Researcher: A lone arginine stands out in this largely helical site on a DUF1652 domain-containing protein from Pseudomonas.

The target sequence is: MFLSALELRNIIESSFLPRRCQCTLSPDLSMTVKVYADGETDHLDLLKTGIDARRLNGCREINELIAGLRTDLQHHYIEPGHTQPMRKAL

The starting nanobody is: QVQLVESGGGLVQAGGSLRLSCAASGRTFSILFTGWFRQAPGKEREFVAAIHAYVGDTYYADSVKGRFTISRDNAKNTVYLQMNSLKPEDTAVYYCAALTRVSPAIRRPEAYDYWGQGTQVTVSS

Predicted starting complex, target first:
């Protein structure tokens, strides 16, 4: 079964609701997942890069990825070298 | 592109139980959430429960917490609503709905793109 890039992004982004999540897929099928802090801010609580989307070919693989991302979110994992956006005042 | 068919409604005495089923067909992998809503005569459609199709997180209206359980069987493309300790105020037409686009408003009927025709649940006193 083939998932489109949009379908894969929808599954991942919806699994972090109500948190805002942005999932992007590069042409080489490398995926980046951003989960933002609660509220109105652009501050990230999770930034994971280099995810190989070619391996996400079924429900089990996608669920395993999401479980790992949820763990990374609890630890506020930020990919090394990223500069955080300034938190919005108030 | 998604069709939903509810079943399992009927007449039951207060304190009894029913299990509703929602069978999905078509592009079922596009479903992000399956939700149950209900509508009593003269009232607006209200949220009952929802389940994420992939990670399985569940959400309930306060009025049904502890009495209703939503679950899924992915092999059958079917979502269930187990309704226990039924009360006369649970009497309504119950609708299954599918949310196929990311929305923060999963408790609102407007977020859901596809709907079944509904199944009547009647709880007698």
């Amino acid at each position: 079964m083939f998932l489109s890039a949009l379908e894969l992004r929808n599954i991942i982004e919806s699994s972090f609701l109500p948190r805002r999540c942005q999932c992007t897929l590069s042409p080489d099928l490398s995926m980046t997942v951003k989960v933002y802090a609660d509220g109105e801010t652009d501050h990230l609580d999770l930034l994971k890069t280099g995810i190989d989307a070619r391996r996400l070919n079924g429900c089990r693989e996608i669920n395993e990825l999401i479980a790992g991302l949820r763990t990374d979110l609890q630890h506020h994992y930020i990919e090394p070298g990223h500069t955080q956006p300034m938190r919005k005042a108030l | 592109q998604v069709q939903l068919v509810e079943s399992g409604g009927g007449l039951v005495q207060a304190g009894g139980s029913l299990r509703l089923s929602c069978a999905a067909s078509g592009r079922t992998f596009s479903i992000l959430f399956t939700g149950w809503f209900r509508q009593a005569p003269g009232k607006e459609r209200e949220f009952v429960a929802a389940i994420h199709a992939y990670v399985g997180d569940t959400y309930y209206a306060d009025s049904v917490k502890g009495r209703f359980t939503i679950s899924r069987d992915n092999a059958k493309n079917t979502v269930y609503l187990q309704m226990n300790s039924l009360k006369p105020e649970d009497t309504a037409v119950y609708y299954c709905a599918a949310l196929t686009r990311v929305s923060p408003a999963i408790r609102r009927p407007e977020a859901y793109d596809y709907w079944g025709q509904g199944t009547q649940v009647t709880v007698s006193s």

Modeller: The structures are computed, as is every verdict on whether binding improves, weakens or holds. Numbering is sequential along each chain, not by an antibody scheme. That arginine is the target's Arg70. Mutated residues always belong to the binder, and the residues they touch to the target.

Researcher: What about T100V with S103Y, in CDR3? Thr100 grazes the target's Asn10, and Ser103 its Leu17.

Modeller: The pair is predicted to be advantageous and becomes the best design so far. Val100 and Tyr103 touch the same partners just as lightly, so the contacts don't explain the gain.

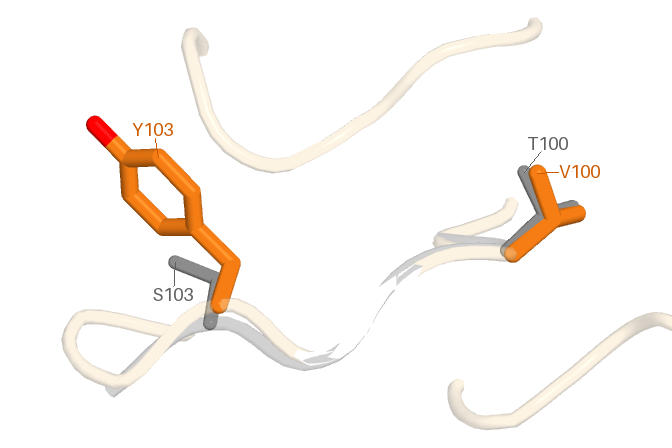
T100V and S103Y, with old side chains gray and new ones orange; target residues, blue in close-ups, are too distant to appear here. Throughout, dashed lines are the polar contacts of just the one model drawn; the description keeps to bonds found in a majority of the models.

Researcher: Building on that, R27Q with V55Y? In CDR1, Arg27 forms a salt bridge with target Glu7; in CDR2, Val55 rests against Ser15, Ile66 and Arg70.

Modeller: This is predicted to be very damaging, and no reliable binding arrangement emerges. Glutamine gives up the charge pairing, and tyrosine may be too large for valine's place. Either could be responsible.

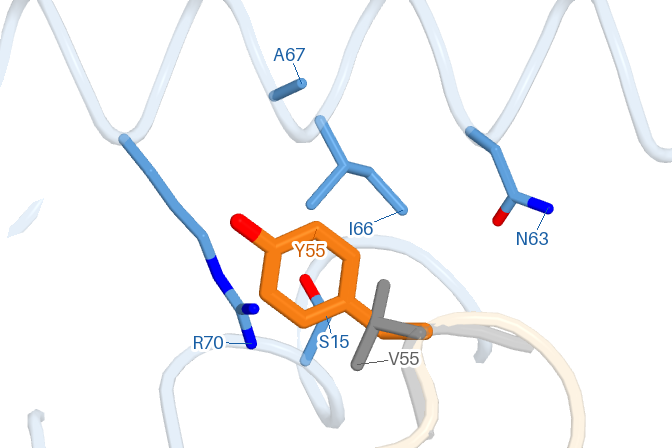
V55Y laid onto the earlier design's pose, near target Ser15, Ile66 and Arg70.

Researcher: And H52S with V102R? His52 lies against target Ser14 and Ser15, hydrogen bonding to Ser14, while Val102 meets Asn10 and Leu17.

Modeller: The mutant is predicted to be severely harmful, with its position on the target uncertain. Serine may be too short to replace the ring, and arginine may sit poorly beside the nonpolar Leu17.

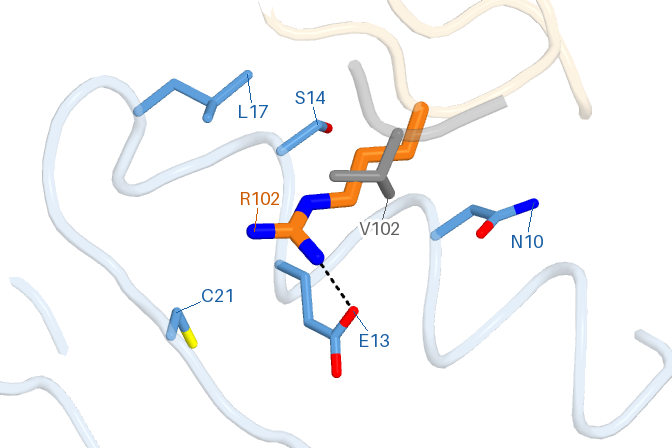
V102R with target Asn10, Glu13, Ser14 and Leu17.

Researcher: Take F33L with D57H. Phe33 brushes target Ser14 and Leu17, and Asp57 makes a salt bridge to Arg70.

Modeller: Together they are predicted to be harmful. Leu33 only skims Ser14, and His57 leans on Arg70 without the salt bridge. Binder Ile106 gains contact with Leu17, while Phe29 loses Leu3. The missing negative charge is a plausible cause, though it isn't isolated.

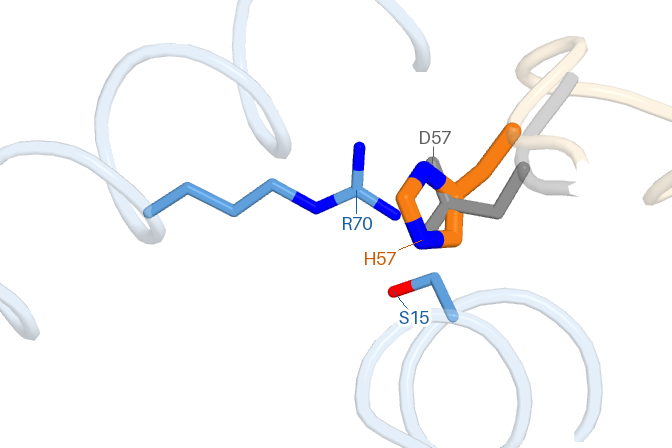
D57H with target Ser15 and Arg70.

Researcher: How about R27T with L32I? Arg27 pairs with target Glu7, and Leu32 sits against Asn10, Ile11 and Ser14.

Modeller: That is predicted to be highly damaging, leaving no trustworthy complex. Threonine cannot form the salt bridge, and isoleucine, branching closer to the backbone, may fit the helix less well than leucine.

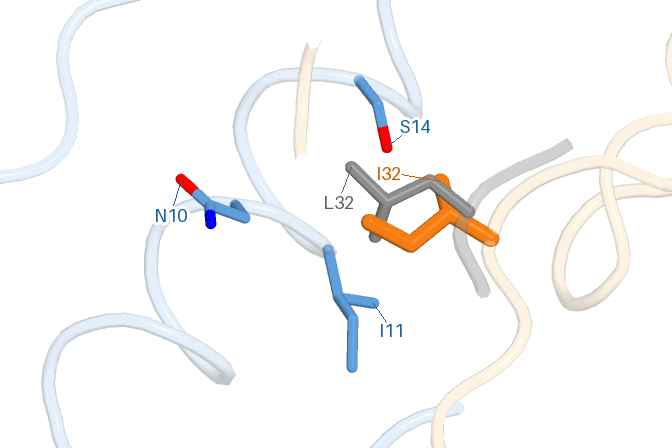
L32I with target Asn10, Ile11 and Ser14.

Researcher: F33V with Y54R? Phe33 lightly touches target Ser14 and Leu17. Tyr54 lies on Ile11, and its backbone hydrogen bonds to Asn63.

Modeller: These are predicted to be very harmful, and the docking becomes unreliable. Two aromatic rings go at once, and a charged side chain may be a poor cover for the hydrophobic Ile11.

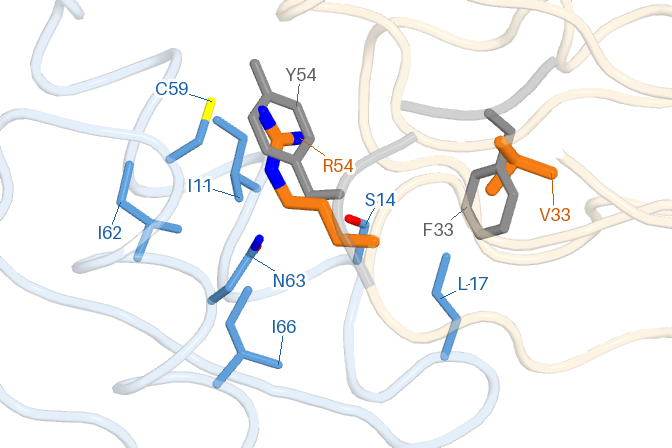
Y54R and F33V with target Ile11, Ser14, Leu17 and Asn63.

Researcher: Consider L32F with F33I. Leu32 covers target Asn10, Ile11 and Ser14, while Phe33 just reaches Ser14 and Leu17.

Modeller: The combination is predicted to be severely damaging, with no dependable pose. Both positions stay hydrophobic, which suggests that shape matters at one or both.

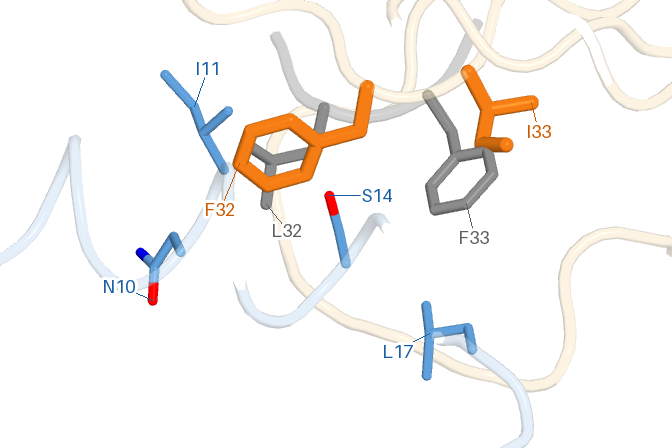
L32F and F33I with target Asn10, Ile11, Ser14 and Leu17.

Researcher: What of L32R with Y59S? Leu32 has those same helix contacts, and Tyr59 in CDR2 grazes target Leu17.

Modeller: This mutant is predicted to be highly harmful and cannot be placed with confidence. Arginine would bring a charge against Ile11, although losing the tyrosine could also matter.

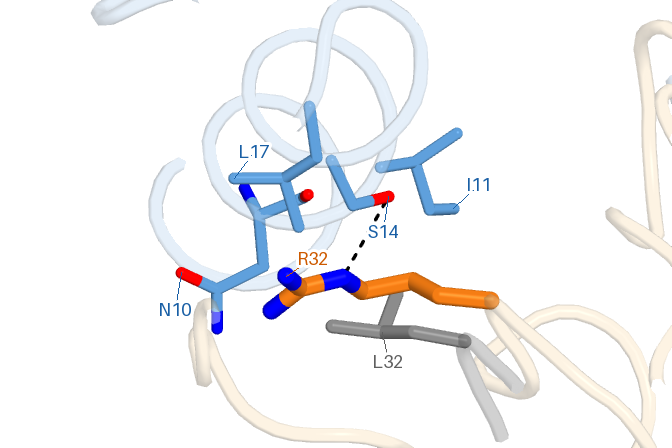
L32R with target Asn10, Ile11, Ser14 and Leu17.

Researcher: Y54F with R101G? Tyr54 contacts target Ile11 and Asn63; Arg101 has no consistent partner on the target.

Modeller: The pair is predicted to be very damaging, and the binding geometry is unresolved. Phenylalanine retains the ring and could still make the backbone hydrogen bond, so the known contacts offer no explanation. The missing hydroxyl, or a glycine loosening CDR3, might account for it.

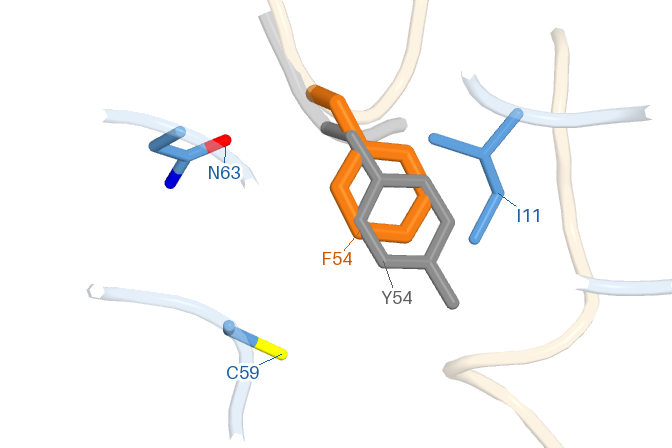
Y54F with target Ile11, Cys59 and Asn63.

Researcher: Suppose Y54F comes with V55L instead. Tyr54 meets target Ile11 and Asn63, and Val55 meets Ser15, Ile66 and Arg70.

Modeller: That too is predicted to be severely harmful, without a credible pose. Suspicion of Y54F grows, but leucine, like tyrosine earlier, may overfill position 55.

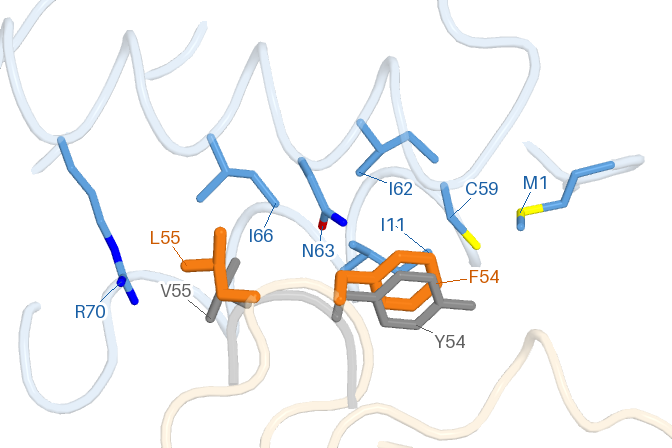
Y54F and V55L with target Ile11, Asn63, Ile66 and Arg70.

Researcher: And F29S with T34I, in CDR1? Phe29 rests on target Leu3 and Glu7, while Thr34 makes no lasting target contact.

Modeller: These are predicted to be helpful, giving a new best design so far. Ser29 hydrogen bonds to Glu7, Ile34 stays out of contact, and binder His52 loses its touch on Ser15. A hydroxyl may suit the carboxylate better than a ring does, though Ile34 could contribute from within the nanobody.

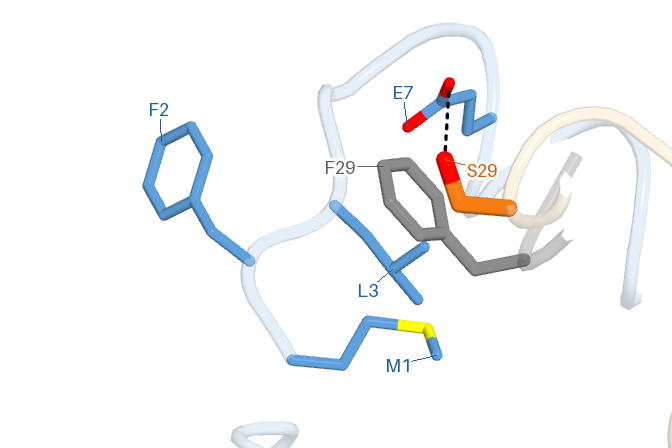
F29S with target Met1, Phe2, Leu3 and Glu7.

Researcher: From that design, S29R with S30Y? Ser29 has its hydrogen bond to target Glu7, which Ser30 only brushes.

Modeller: The change is predicted to be damaging. Arg29 forms a salt bridge with Glu7 and Tyr30 lies against it, but binder Tyr54 loses its backbone hydrogen bond to Asn63. Extra bulk in CDR1 may shift the nanobody enough to cost it a contact in CDR2.

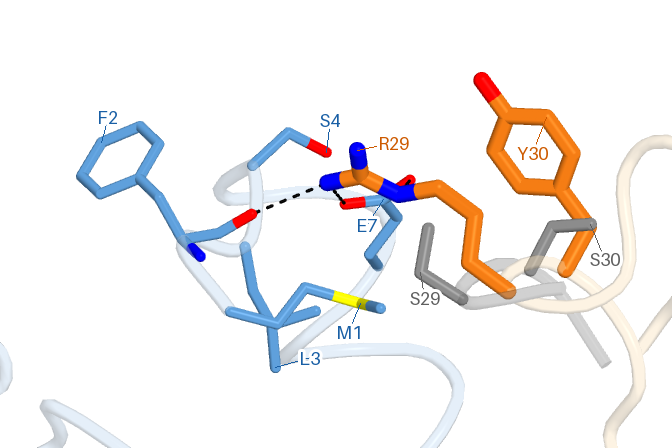
S29R and S30Y with target Leu3, Ser4 and Glu7.

Researcher: S30M with D57S? Ser30 skims target Glu7, and Asp57 pairs with Arg70.

Modeller: This is predicted to be very harmful. Met30 finds no steady partner, Ser57 hydrogen bonds to Arg70, and binder His52 regains Ser15. A neutral hydrogen bond probably cannot replace the charge pair, though methionine may share the blame.

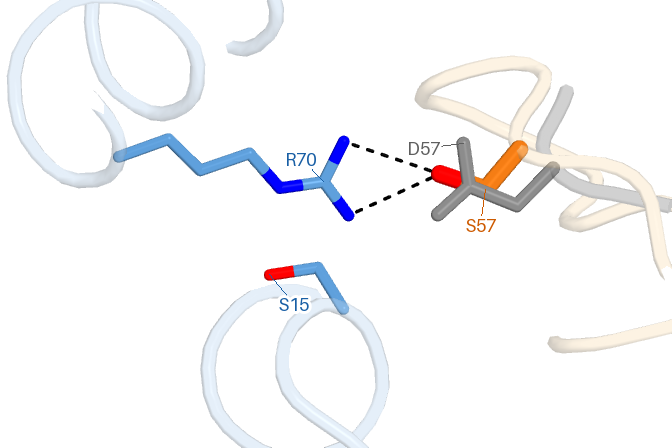
D57S with target Ser15 and Arg70.

Researcher: What about F33L with I106F? Phe33 now sits against target Leu17, which Ile106 touches only slightly.

Modeller: The mutant is predicted to be harmful. Leu33 hardly reaches Leu17, while Phe106 covers Leu17 and Pro18, and binder Val102 picks up Ser14. Those additions may not make up for the ring at 33, whose every replacement so far has accompanied a decline.

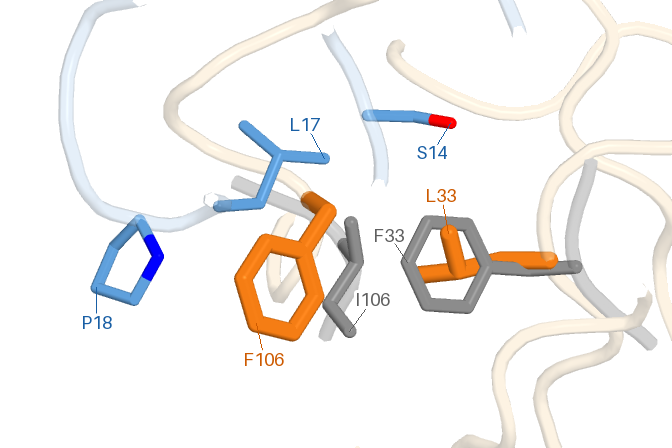
I106F and F33L with target Ser14, Leu17 and Pro18.

Researcher: A105R with A111G, in CDR3? Neither alanine has a persistent target contact.

Modeller: The pair is predicted to be advantageous and is kept as the best design so far. Neither new residue engages the target steadily, but binder Val102 gains contact with Glu13. The loop may settle differently, through either mutation or both.

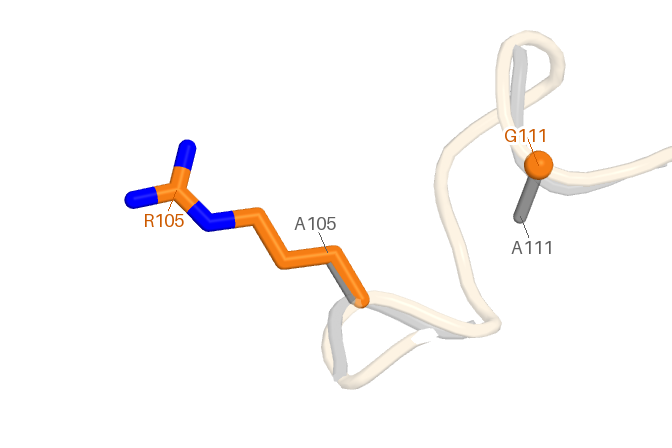
A105R and A111G, with no target residue close enough to draw.

Researcher: On that background, H52I with Y54F? His52 touches and hydrogen bonds to target Ser14; Tyr54 contacts Ile11 and Asn63.

Modeller: These are predicted to be highly damaging, and no convincing complex forms. Isoleucine's side chain cannot hydrogen bond to Ser14. Y54F again accompanies a steep decline, though it never appears alone.

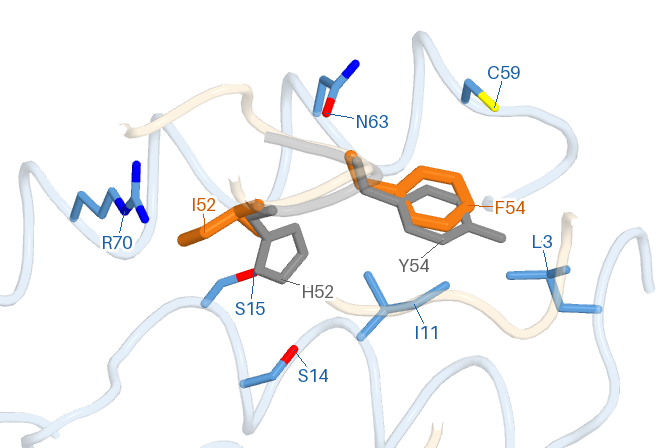
Y54F and H52I with target Ile11, Ser14, Ser15 and Asn63.

Researcher: S29A with D57G? Ser29 hydrogen bonds to target Glu7, and Asp57 bridges to Arg70.

Modeller: Together they are predicted to be severely harmful. Ala29 merely grazes Met1 and Glu7, Gly57 has no stable contact, and binder Arg27 loses its salt bridge to Glu7. The likely cause is that polar anchors go at both ends of the site.

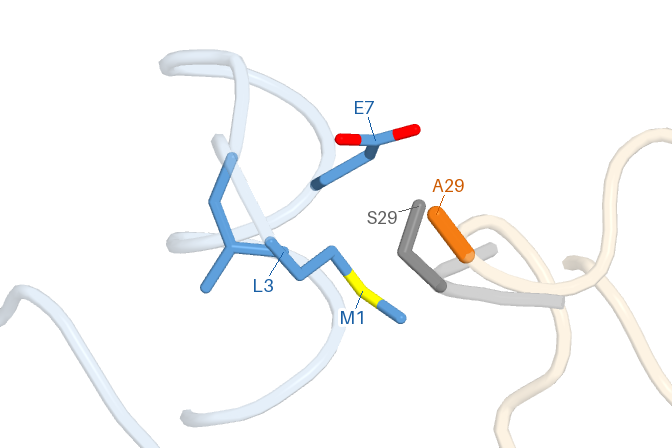
S29A with target Met1, Leu3 and Glu7.

Researcher: And S29K with V102S? Ser29 bonds to target Glu7, while Val102 lies against Asn10, Glu13 and Leu17.

Modeller: This is predicted to be very damaging. Lys29 leaves Glu7 to rest on Phe2 and Leu3, hydrogen bonding to Phe2's backbone, and Ser102 only brushes Asn10. Elsewhere on the binder, Phe33 gains Ser14, Tyr54 gains Cys59 and Pro104 gains Leu17, but Leu32 loses Ser14. The scattered gains apparently cannot offset the lost Glu7 bond and valine packing.

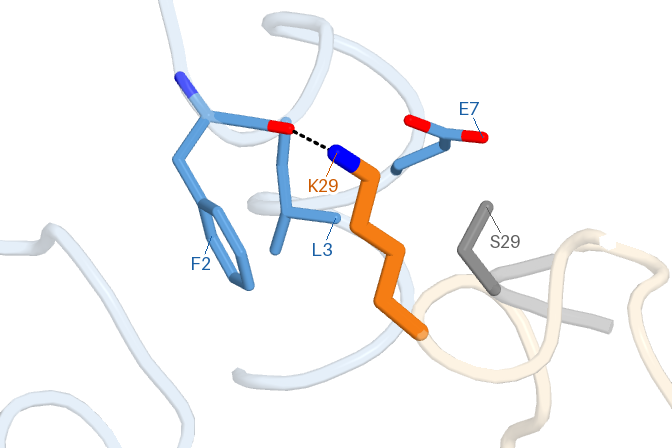
S29K with target Phe2, Leu3 and Glu7.

Researcher: Which design is best overall?

Modeller: The one carrying F29S, T34I, T100V, S103Y, A105R and A111G. It is predicted to bind far better than the start, with a confidently modelled interface.

Its sequence is: QVQLVESGGGLVQAGGSLRLSCAASGRTSSILFIGWFRQAPGKEREFVAAIHAYVGDTYYADSVKGRFTISRDNAKNTVYLQMNSLKPEDTAVYYCAALVRVYPRIRRPEGYDYWGQGTQVTVSS

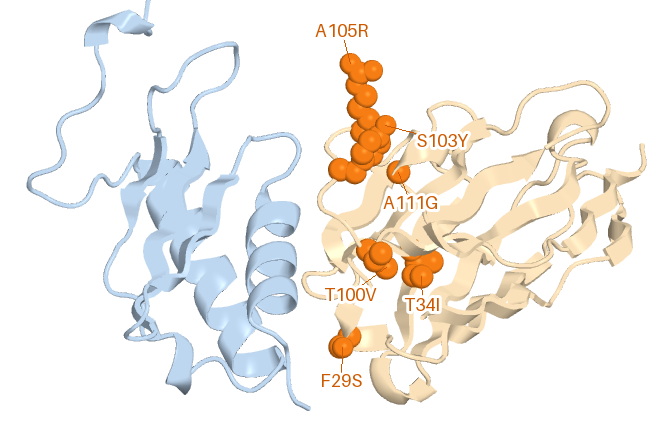
The final complex, with the target pale blue, the binder pale orange and side chains that differ from the start as orange spheres.

Researcher: So what does this target want from a binder?

Modeller: The predictions favor complementary charges at the ends of the site: binder Arg27 and a small hydrogen bond donor, Ser29, facing target Glu7, and Asp57 facing Arg70. Between them, they favor Leu32 against Asn10, Ile11 and Ser14; His52 hydrogen bonding to Ser14; Tyr54 on Ile11, with its backbone bonded to Asn63; and compact valines, at 55 against Ser15 and Ile66 and at 102 against Asn10, Glu13 and Leu17. Phe33 also seems worth keeping.

They disfavor removing either salt bridge, enlarging positions 32 or 55, putting long basic side chains at 29, making 102 polar, and even conservative swaps such as L32I or Y54F. The predicted gains come from positions at or beyond the edge of the interface. Because every mutant changes two residues, each preference for a single position remains an inference.